Sequence changes in a nanobody modelled against gluconokinase

The target was bacterial gluconokinase: MSQQANHNVYVVMGVSGCGKSTIGKRLAQRLNLPFYDADDFHPQANRDKMAAGQPLNDHDRQPWLETLAHNIQSWASAPEGGAVLACSALKRAYRDTLRSTPAVRFVLLVGSFELILSRMQQRSDHFMPATLLQSQFDTLETPGPPHDANDPAYHVAIGENPNHTVDRIIQAIDNEPHHD

The starting nanobody, numbered sequentially along its chain, was: QVQLVESGGGSVQAGGSLRLSCAASGKLGSDYVVGWFRQAPGKEREGVAALNWENSKTYYADSVKGRFTVSLDNAKNTVYLQMNSLKPEDTALYYCAALDLMLTSSSGDYPYLYWGQGTQVTVSA

Computed backbone of the complex, before any changes:
């Protein structure tokens, strides 16, 4: 019966400090959807490595990405489905894996380096947070616009007020025609 | 399983040079920044230089620009810090750290920082 229903899974993405969690949680509340954080889906082996201070390699990340892709399919197809997921998703290959159903919608939170850096409340060392942020901007493979055939995303400017950012996301979602 | 090991520290007179190495004991993915930090006695640890593993872009604190150079030997999984024109103020315990660019913190912090043990650099007047 509900098998034809596509319940969108919104992946709120972007660099660290752009507000993925804050915006994602508020978006989920406004849409009456559950909120998930991609970091919570690491298998136990990865969690153990991170707790021991050991970096993950590409082989460690693949099961994590596959778990996320599987859950995204499940959330989209459930009778009262849909979700909001916070995930940096900086690389096209990761987005391709996470795009495990046509119901996935990426939402890129857009802000300048200076704006996002100013939001990072620094204690004593400004060099490394700025360097990491710049490196994430340099790593980001920017997705295309919402109608792009290969790598679509909504591009939503972040503002000073998280509620205004969420309003912009909802406006972008409501104004985009669904393609059946 | 993967650990970072610093080496190359030592004593040198002001104006001299040293090269530090940060060797990864296993393969890091392409999605890391390797940073160099230092901590002088009685001071807080500070970042001095960094390198993005994937694109080899480099970053420097103002206090070391023009004197320090960071580079990558991908075949050896090693990042180097070439320190030239050393000053007594550069005396510190030097650490490398790897920071995972693909694990995003929803809080906006950079939570996945994996440290080496450190190597001492001493610059005498």
């Amino acid at each position: 019966m509900s098998q034809q229903a596509n319940h969108n899974v919104y992946v709120v993405m972007g660099v660290s400090g752009c507000g993925k969690s804050t915006i994602g949680k508020r978006l989920a509340q406004r849409l009456n959807l559950p909120f998930y954080d991609a970091d919570d889906f690491h298998p136990q082996a990865n969690r153990d490595k991170m707790a021991a201070g050991q970096p993950l390699n590409d082989h460690d990340r693949q099961p994590w990405l596959e778990t996320l892709a599987h859950n995204i399919q499940s959330w989209a197809s459930a009778p009262e489905g849909g979700a909001v997921l916070a995930c940096s998703a900086l690389k096209r290959a990761y987005r391709d894996t996470l795009r495990s159903t046509p119901a996935v919608r990426f939402v890129l939170l857009v802000g300048s380096f200076e704006l996002i850096l100013s939001r990072m409340q620094q204690r004593s060392d400004h060099f490394m947070p700025a360097t990491l942020l710049q490196s994430q901007f340099d790593t980001l493979e920017t997705p295309g616009p919402p109608h792009d055939a290969n790598d679509p995303a909504y591009h939503v400017a972040i503002g000073e007020n998280p509620n205004h950012t969420v309003d912009r996301i909802i406006q972008a979602i409501d104004n985009e025609p669904h393609h059946d | 399983q993967v650990q970072l090991v610093e080496s190359g520290g030592g004593s040198v007179q002001a104006g001299g040079s040293l090269r530090l190495s940060c060797a990864a004991s296993g393969k890091l993915g392409s999605d890391y920044v390797v940073g160099w930090f230092r901590q002088a006695p009685g001071k807080e640890r500070e970042g001095v230089a960094a390198l993005n593993w994937e694109n080899s872009k480099t970053y420097y604190a103002d206090s070391v620009k023009g004197r320090f150079t960071v580079s990558l030997d991908n075949a050896k999984n090693t990042v180097y810090l070439q320190m030239n024109s050393l000053k007594p103020e550069d005396t510190a315990l030097y650490y490398c750290a790897a920071l995972d660019l693909m694990l995003t913190s929803s809080s906006g912090d950079y939570p996945y920082l994996y440290w080496g043990q450190g190597t001492q650099v001493t610059v005498s007047a």

All structures and binding effects described here were computed predictions, and none was measured in an experiment.

The first variant, p.Leu99Ile/p.Met102Glu in CDR3, was predicted to bind better than the starting design. Ile99 kept the contact with target Leu132 but gave up Met128. Glu102, like the methionine, touched target Tyr94 and made a backbone hydrogen bond to Ser88, but it also reached Trp64 and hydrogen-bonded to the backbone of Ala89 and Leu90. A carboxylate is a good acceptor for backbone amides, which may explain the gain, although the changes were not tested separately. This became the parent sequence, the best so far and the basis for further changes.

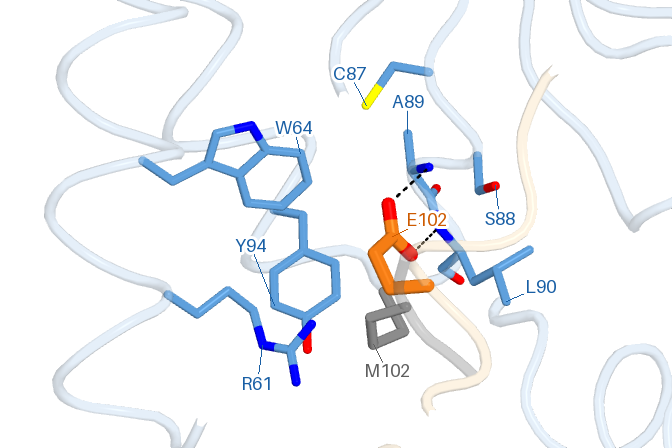
The p.Met102Glu change is shown with the old side chain gray, the new one orange and target residues, including Trp64, Ser88, Ala89 and Leu90, blue. The close-ups each come from a single predicted structure, whose polar contacts are dashed; the discussion ignores those that don't recur across predictions.

With p.Asp31Asn/p.Leu101Val/p.Thr104Gly/p.Tyr110Glu, predicted affinity decreased. In CDR1, neutral Asn31 could only hydrogen-bond to target Lys91, where aspartate had formed a salt bridge. In CDR3, Val101 lacked the backbone hydrogen bond to target Gln136, Glu110 no longer lay against Met120 and Leu132, and position 104 remained marginal. The whole nanobody also shifted, so no single loss could be blamed, and the parent sequence stayed.

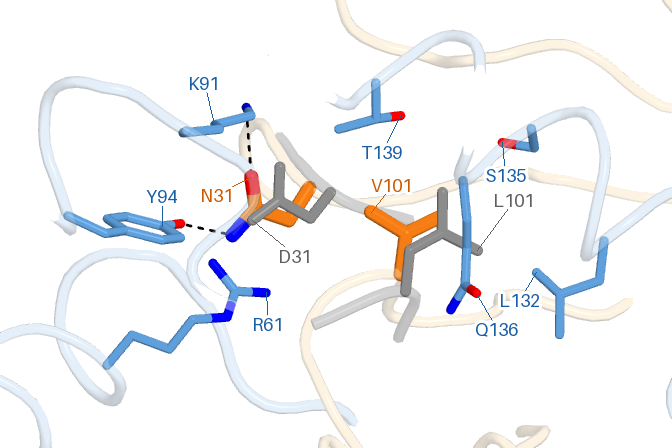
Here p.Asp31Asn and p.Leu101Val appear with target Lys91, Tyr94, Ser135 and Gln136.

The variant p.Gly29Met/p.Asp31Trp/p.Lys57Thr/p.Tyr110Arg was predicted to destabilize the complex severely and was dropped. It gave no reliable binding geometry, so its contacts were unknown. It did remove the charges with which binder Asp31 and CDR2 Lys57 had paired with target Lys91 and Asp138. Those losses, or the added bulk in CDR1, could have been responsible.

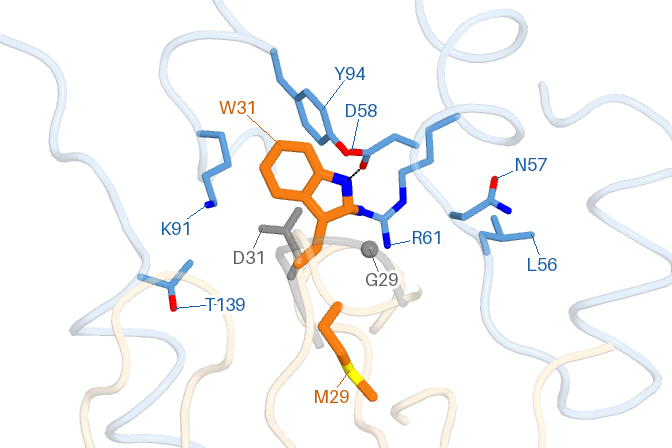
The p.Asp31Trp and p.Gly29Met changes are drawn near target Asn57, Asp58, Lys91 and Tyr94.

On its own, p.Ser107Arg left predicted binding about the same and was not kept. Neither serine nor arginine at this CDR3 position made a lasting contact with the target, so the new charge apparently had no partner.

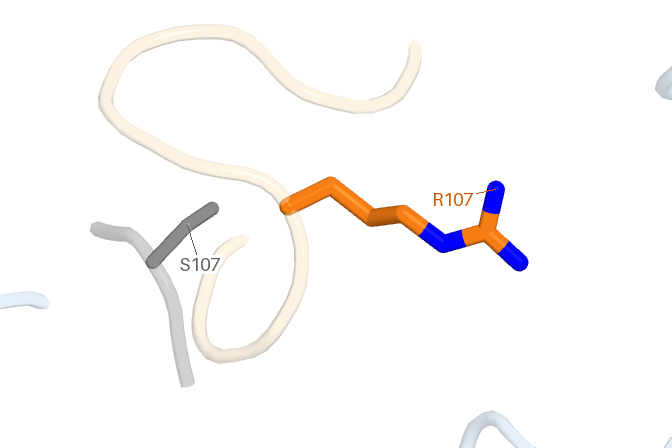
In this view of p.Ser107Arg, with the old binder laid onto the new pose, no target residue is close enough to be drawn.

Next, p.Lys57Tyr/p.Glu102Gln ranked far lower than the parent sequence, which was retained. Tyr57 still rested on target Asp138 but could not form a salt bridge. Gln102, though nearly the shape of glutamate, lost the hydrogen bonds to target Ser88, Ala89 and Leu90 and the contact with Trp64. Charge probably mattered at one or both positions.

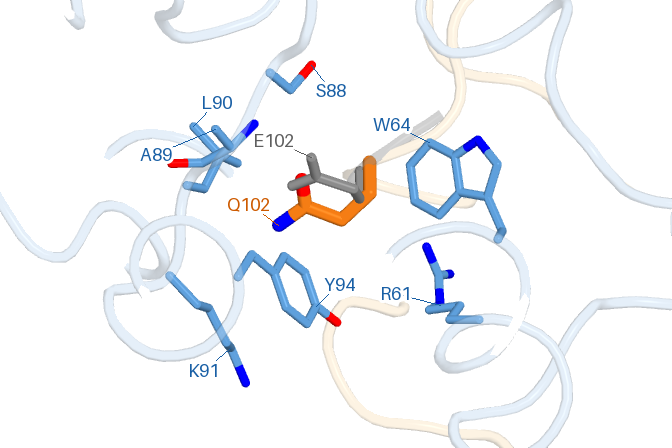
The p.Glu102Gln change is seen among target Arg61, Trp64, Ser88, Ala89 and Leu90.

The CDR3 variant p.Leu103Gly/p.Thr104Gly/p.Ser107Arg/p.Leu113Tyr was predicted to improve binding and became the parent sequence. Leu103 had leaned on target His42, and Thr104 had only grazed the surface. As glycines, they hydrogen-bonded through their backbones to target Ser88 and Asp39, respectively. Arg107 came just within reach of target Asp39, and Tyr113 of Met128 and Leu132. Glycine's small size and flexibility may have let the loop settle closer, though the gain belonged to the set as a whole.

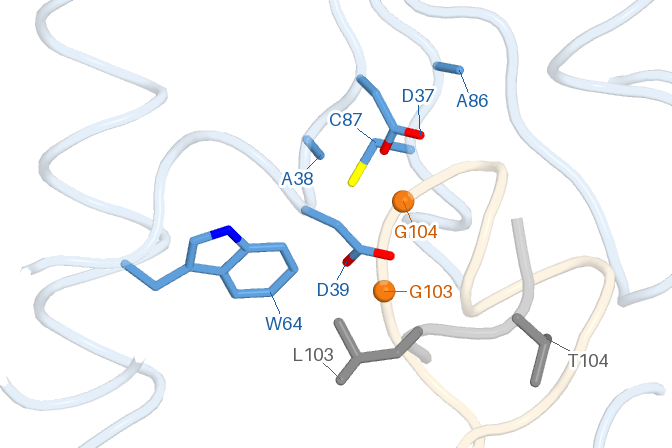
With the old binder laid onto the new pose, p.Thr104Gly and p.Leu103Gly are shown near target Asp39, Trp64 and Cys87.

Predicted affinity was essentially unchanged by p.Tyr110Glu, which was not carried forward. In this parent sequence, Tyr110 only brushed target Ser16, and glutamate did the same. The aromatic ring, formerly against target Met120 and Leu132, seemed dispensable by this stage.

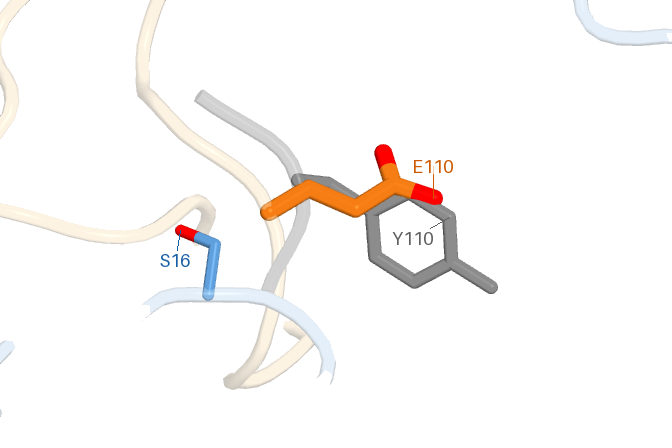
The p.Tyr110Glu change is shown beside target Ser16.

The variant p.Tyr112Leu ranked level with the parent sequence and was set aside. Tyrosine's faint contact with target Met50 disappeared, and the nanobody shifted. Framework Phe37 gained contacts with target Phe127 and Pro129, while binder Asp31 lost its salt bridge to Lys91, so gains and losses may have cancelled.

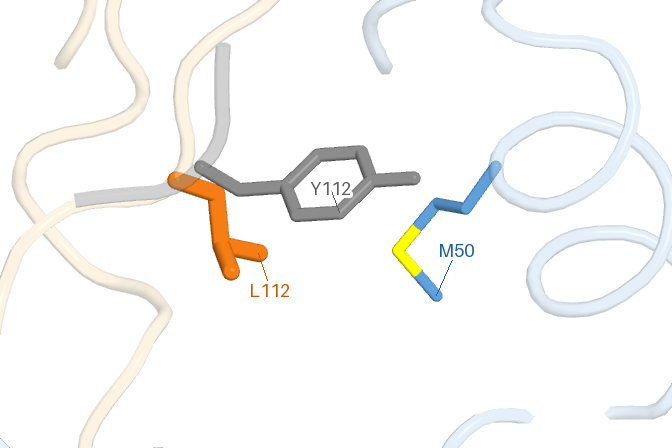
Target Met50 is drawn next to p.Tyr112Leu.

For p.Leu101Phe/p.Pro111Met, predicted affinity fell sharply, and the parent sequence stood. Phe101 preserved leucine's contacts with target Ser135 and Gln136 and added Thr139, but Met111 lost proline's contact with Leu132. Binder Glu102 also lost its contacts with target Trp64, Ser88 and Ala89. A bulkier neighbour, or the removal of a rigid proline, may have unsettled CDR3.

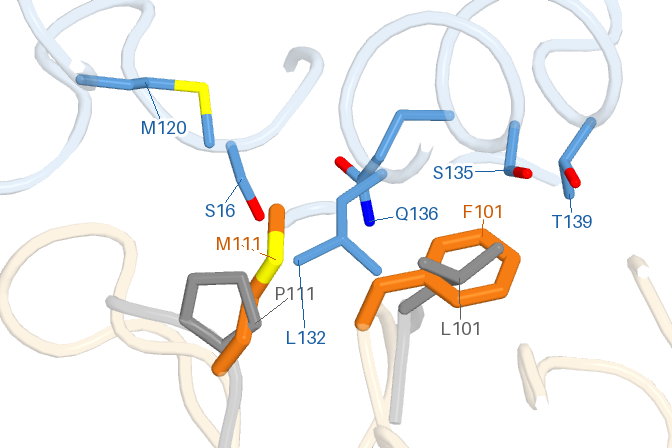
Here p.Leu101Phe and p.Pro111Met appear with target Ser16, Leu132, Ser135 and Gln136.

The pair p.Gly103Leu/p.Tyr112Leu was predicted to bind about as well as the parent sequence and was not adopted. Restored Leu103 exchanged glycine's hydrogen bonds to target Ser88 for contacts with His42 and Met50, while Leu112 hardly reached Met50. Since p.Tyr112Leu alone had been neutral, position 103 appeared to accept either arrangement.

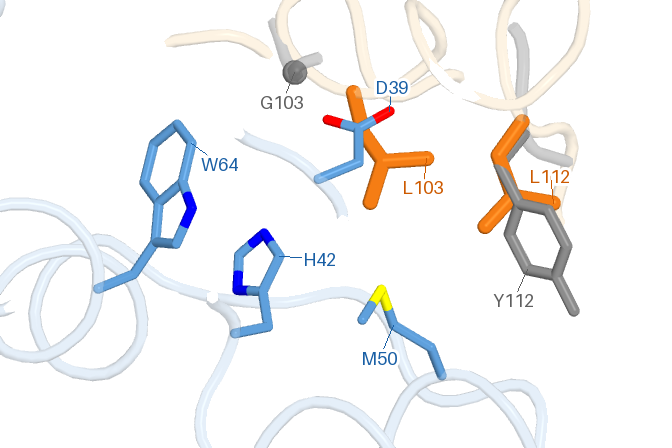
The p.Gly103Leu and p.Tyr112Leu changes are shown with target Asp39, His42, Met50 and Trp64.

The variant p.Gly104Asn/p.Tyr113Asn was predicted to impair binding greatly and was discarded. No dependable model of the complex emerged. Gly104 had placed its backbone against target Asp39, where asparagine may not have fitted, and Tyr113 had bordered hydrophobic Met128 and Leu132, poor partners for a polar amide. Either change might have accounted for the result.

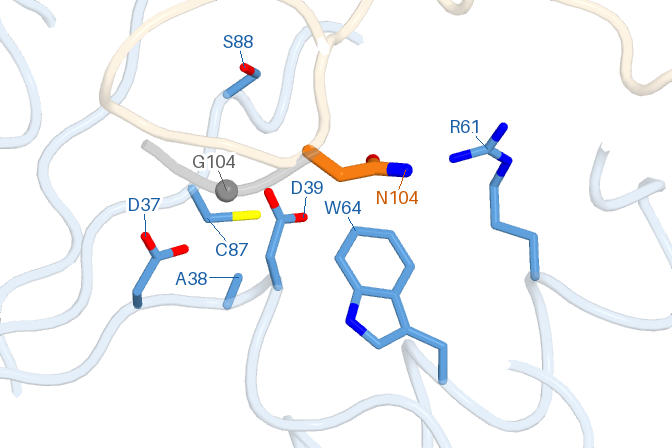
With the variant laid onto the earlier design's pose, p.Gly104Asn is shown near target Asp39, Trp64 and Ser88.

Then p.Gly29Leu/p.Tyr32Arg/p.Tyr59Phe/p.Asp109Trp ranked far lower, without a trustworthy pose, and the parent sequence remained. In CDR1, Tyr32 had covered target Pro55 and Leu56 and hydrogen-bonded to the Leu56 backbone, a role arginine might fill poorly. CDR2 Tyr59 had rested on target Phe127 and Thr131. Gly29 and Asp109 had only skirted the target, though larger residues there might have crowded it. The cause stayed unresolved.

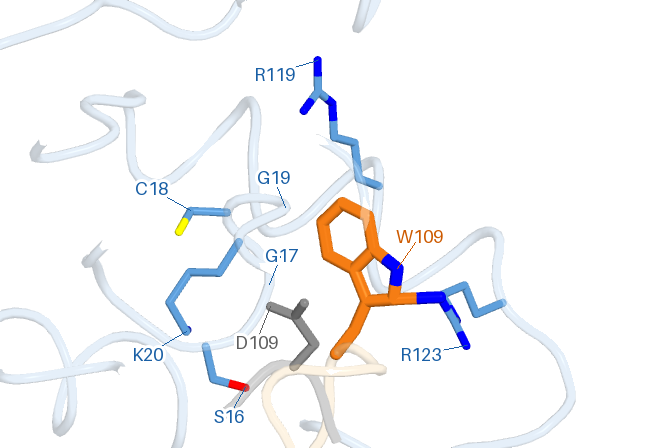
The p.Asp109Trp change is drawn near target Ser16, Gly17, Lys20 and Arg123.

The single change p.Gly103Gln was predicted to stabilize the complex and gave the new parent sequence. In place of glycine's backbone bonds to target Ser88, glutamine hydrogen-bonded to His42 and lay against Met50. Binder Glu102 regained its own backbone bond to Ser88, and Tyr112 settled on Met50. Glutamine probably suited this partly polar site because it offered both leucine's reach and an amide for hydrogen bonding.

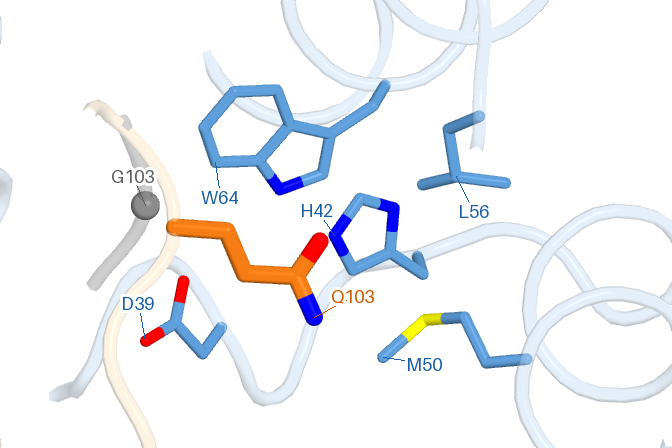
The p.Gly103Gln change is seen with target His42, Met50, Leu56 and Trp64.

Predicted affinity decreased steeply with p.Ile99Phe/p.Asp100Gly, which produced no credible pose and was not kept. Ile99 had sat against target Leu132, where a phenyl ring may have been too large. Glycine at 100 removed the carboxylate that had formed a salt bridge with target Arg61.

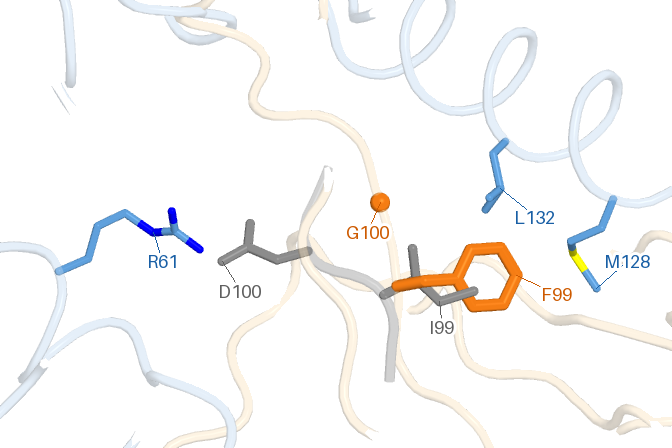
With the variant laid onto the earlier design's pose, p.Ile99Phe and p.Asp100Gly appear near target Arg61, Met128 and Leu132.

By itself, p.Asp100Phe was predicted to bind much worse, leaving the parent sequence in place. The salt bridge to target Arg61 gave way to glancing contacts with Leu56 and Arg61. Binder Glu102 also lost its bond to target Ser88, and Gln103 its bond to His42. The aspartate therefore seemed to anchor this stretch of CDR3, consistent with the result for the variant carrying glycine there.

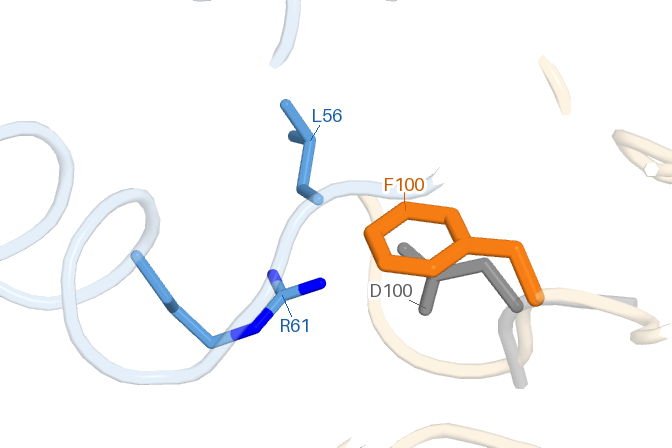
The p.Asp100Phe change is shown beside target Leu56 and Arg61.

The CDR1 change p.Lys27Arg made no real difference to predicted binding and was not retained. Both side chains were positively charged, and both only grazed target Asn57 at the edge of the interface.

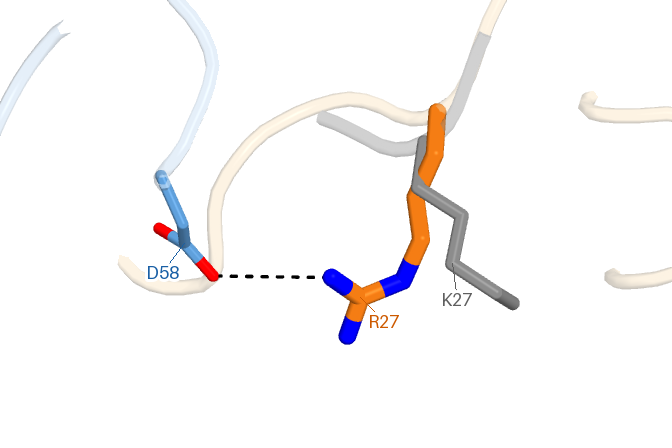
The p.Lys27Arg change is drawn near target Asp58.

The best design overall was thus the variant that introduced Gln103. It carried p.Leu99Ile/p.Met102Glu/p.Leu103Gln/p.Thr104Gly/p.Ser107Arg/p.Leu113Tyr relative to the start, all in CDR3, and was predicted to bind far better, with a confidently modelled interface.

Its sequence was: QVQLVESGGGSVQAGGSLRLSCAASGKLGSDYVVGWFRQAPGKEREGVAALNWENSKTYYADSVKGRFTVSLDNAKNTVYLQMNSLKPEDTALYYCAAIDLEQGSSRGDYPYYYWGQGTQVTVSA

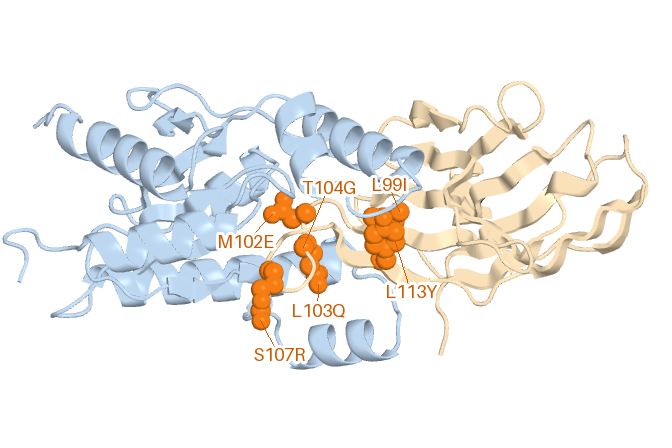
The whole final complex is shown with the target pale blue, the binder pale orange and the side chains that differ from the start as orange spheres.

Against this target, the predictions favored a mostly polar CDR3 core. Binder Asp100 paired with target Arg61, Glu102 bonded to the Ser88 to Leu90 loop, Gln103 engaged His42 and Met50, and Gly104 offered its backbone to Asp39. The evidence was most direct for an acidic residue at 100 and glutamine at 103, which were probed by single changes. Around that core, binder Asp31 and Glu54 formed salt bridges with target Lys91, as Lys57 did with Asp138.

Nonpolar contacts completed the modelled interface. Medium-sized aliphatic residues at binder positions 99 and 101 met target Leu132 and Gln136, Tyr32 and Tyr114 covered Pro55, and Phe37 and Tyr59 met Met128 and Phe127. Positions 27, 107, 110 and 112 tolerated the substitutions tried there alone. The predictions argued most clearly against replacing Asp100 with a hydrophobic residue. With less certainty, since those changes came in groups, they also argued against removing the charge at 31, 57 or 102, adding bulk at 29, 99, 101 or 104, or giving up Pro111.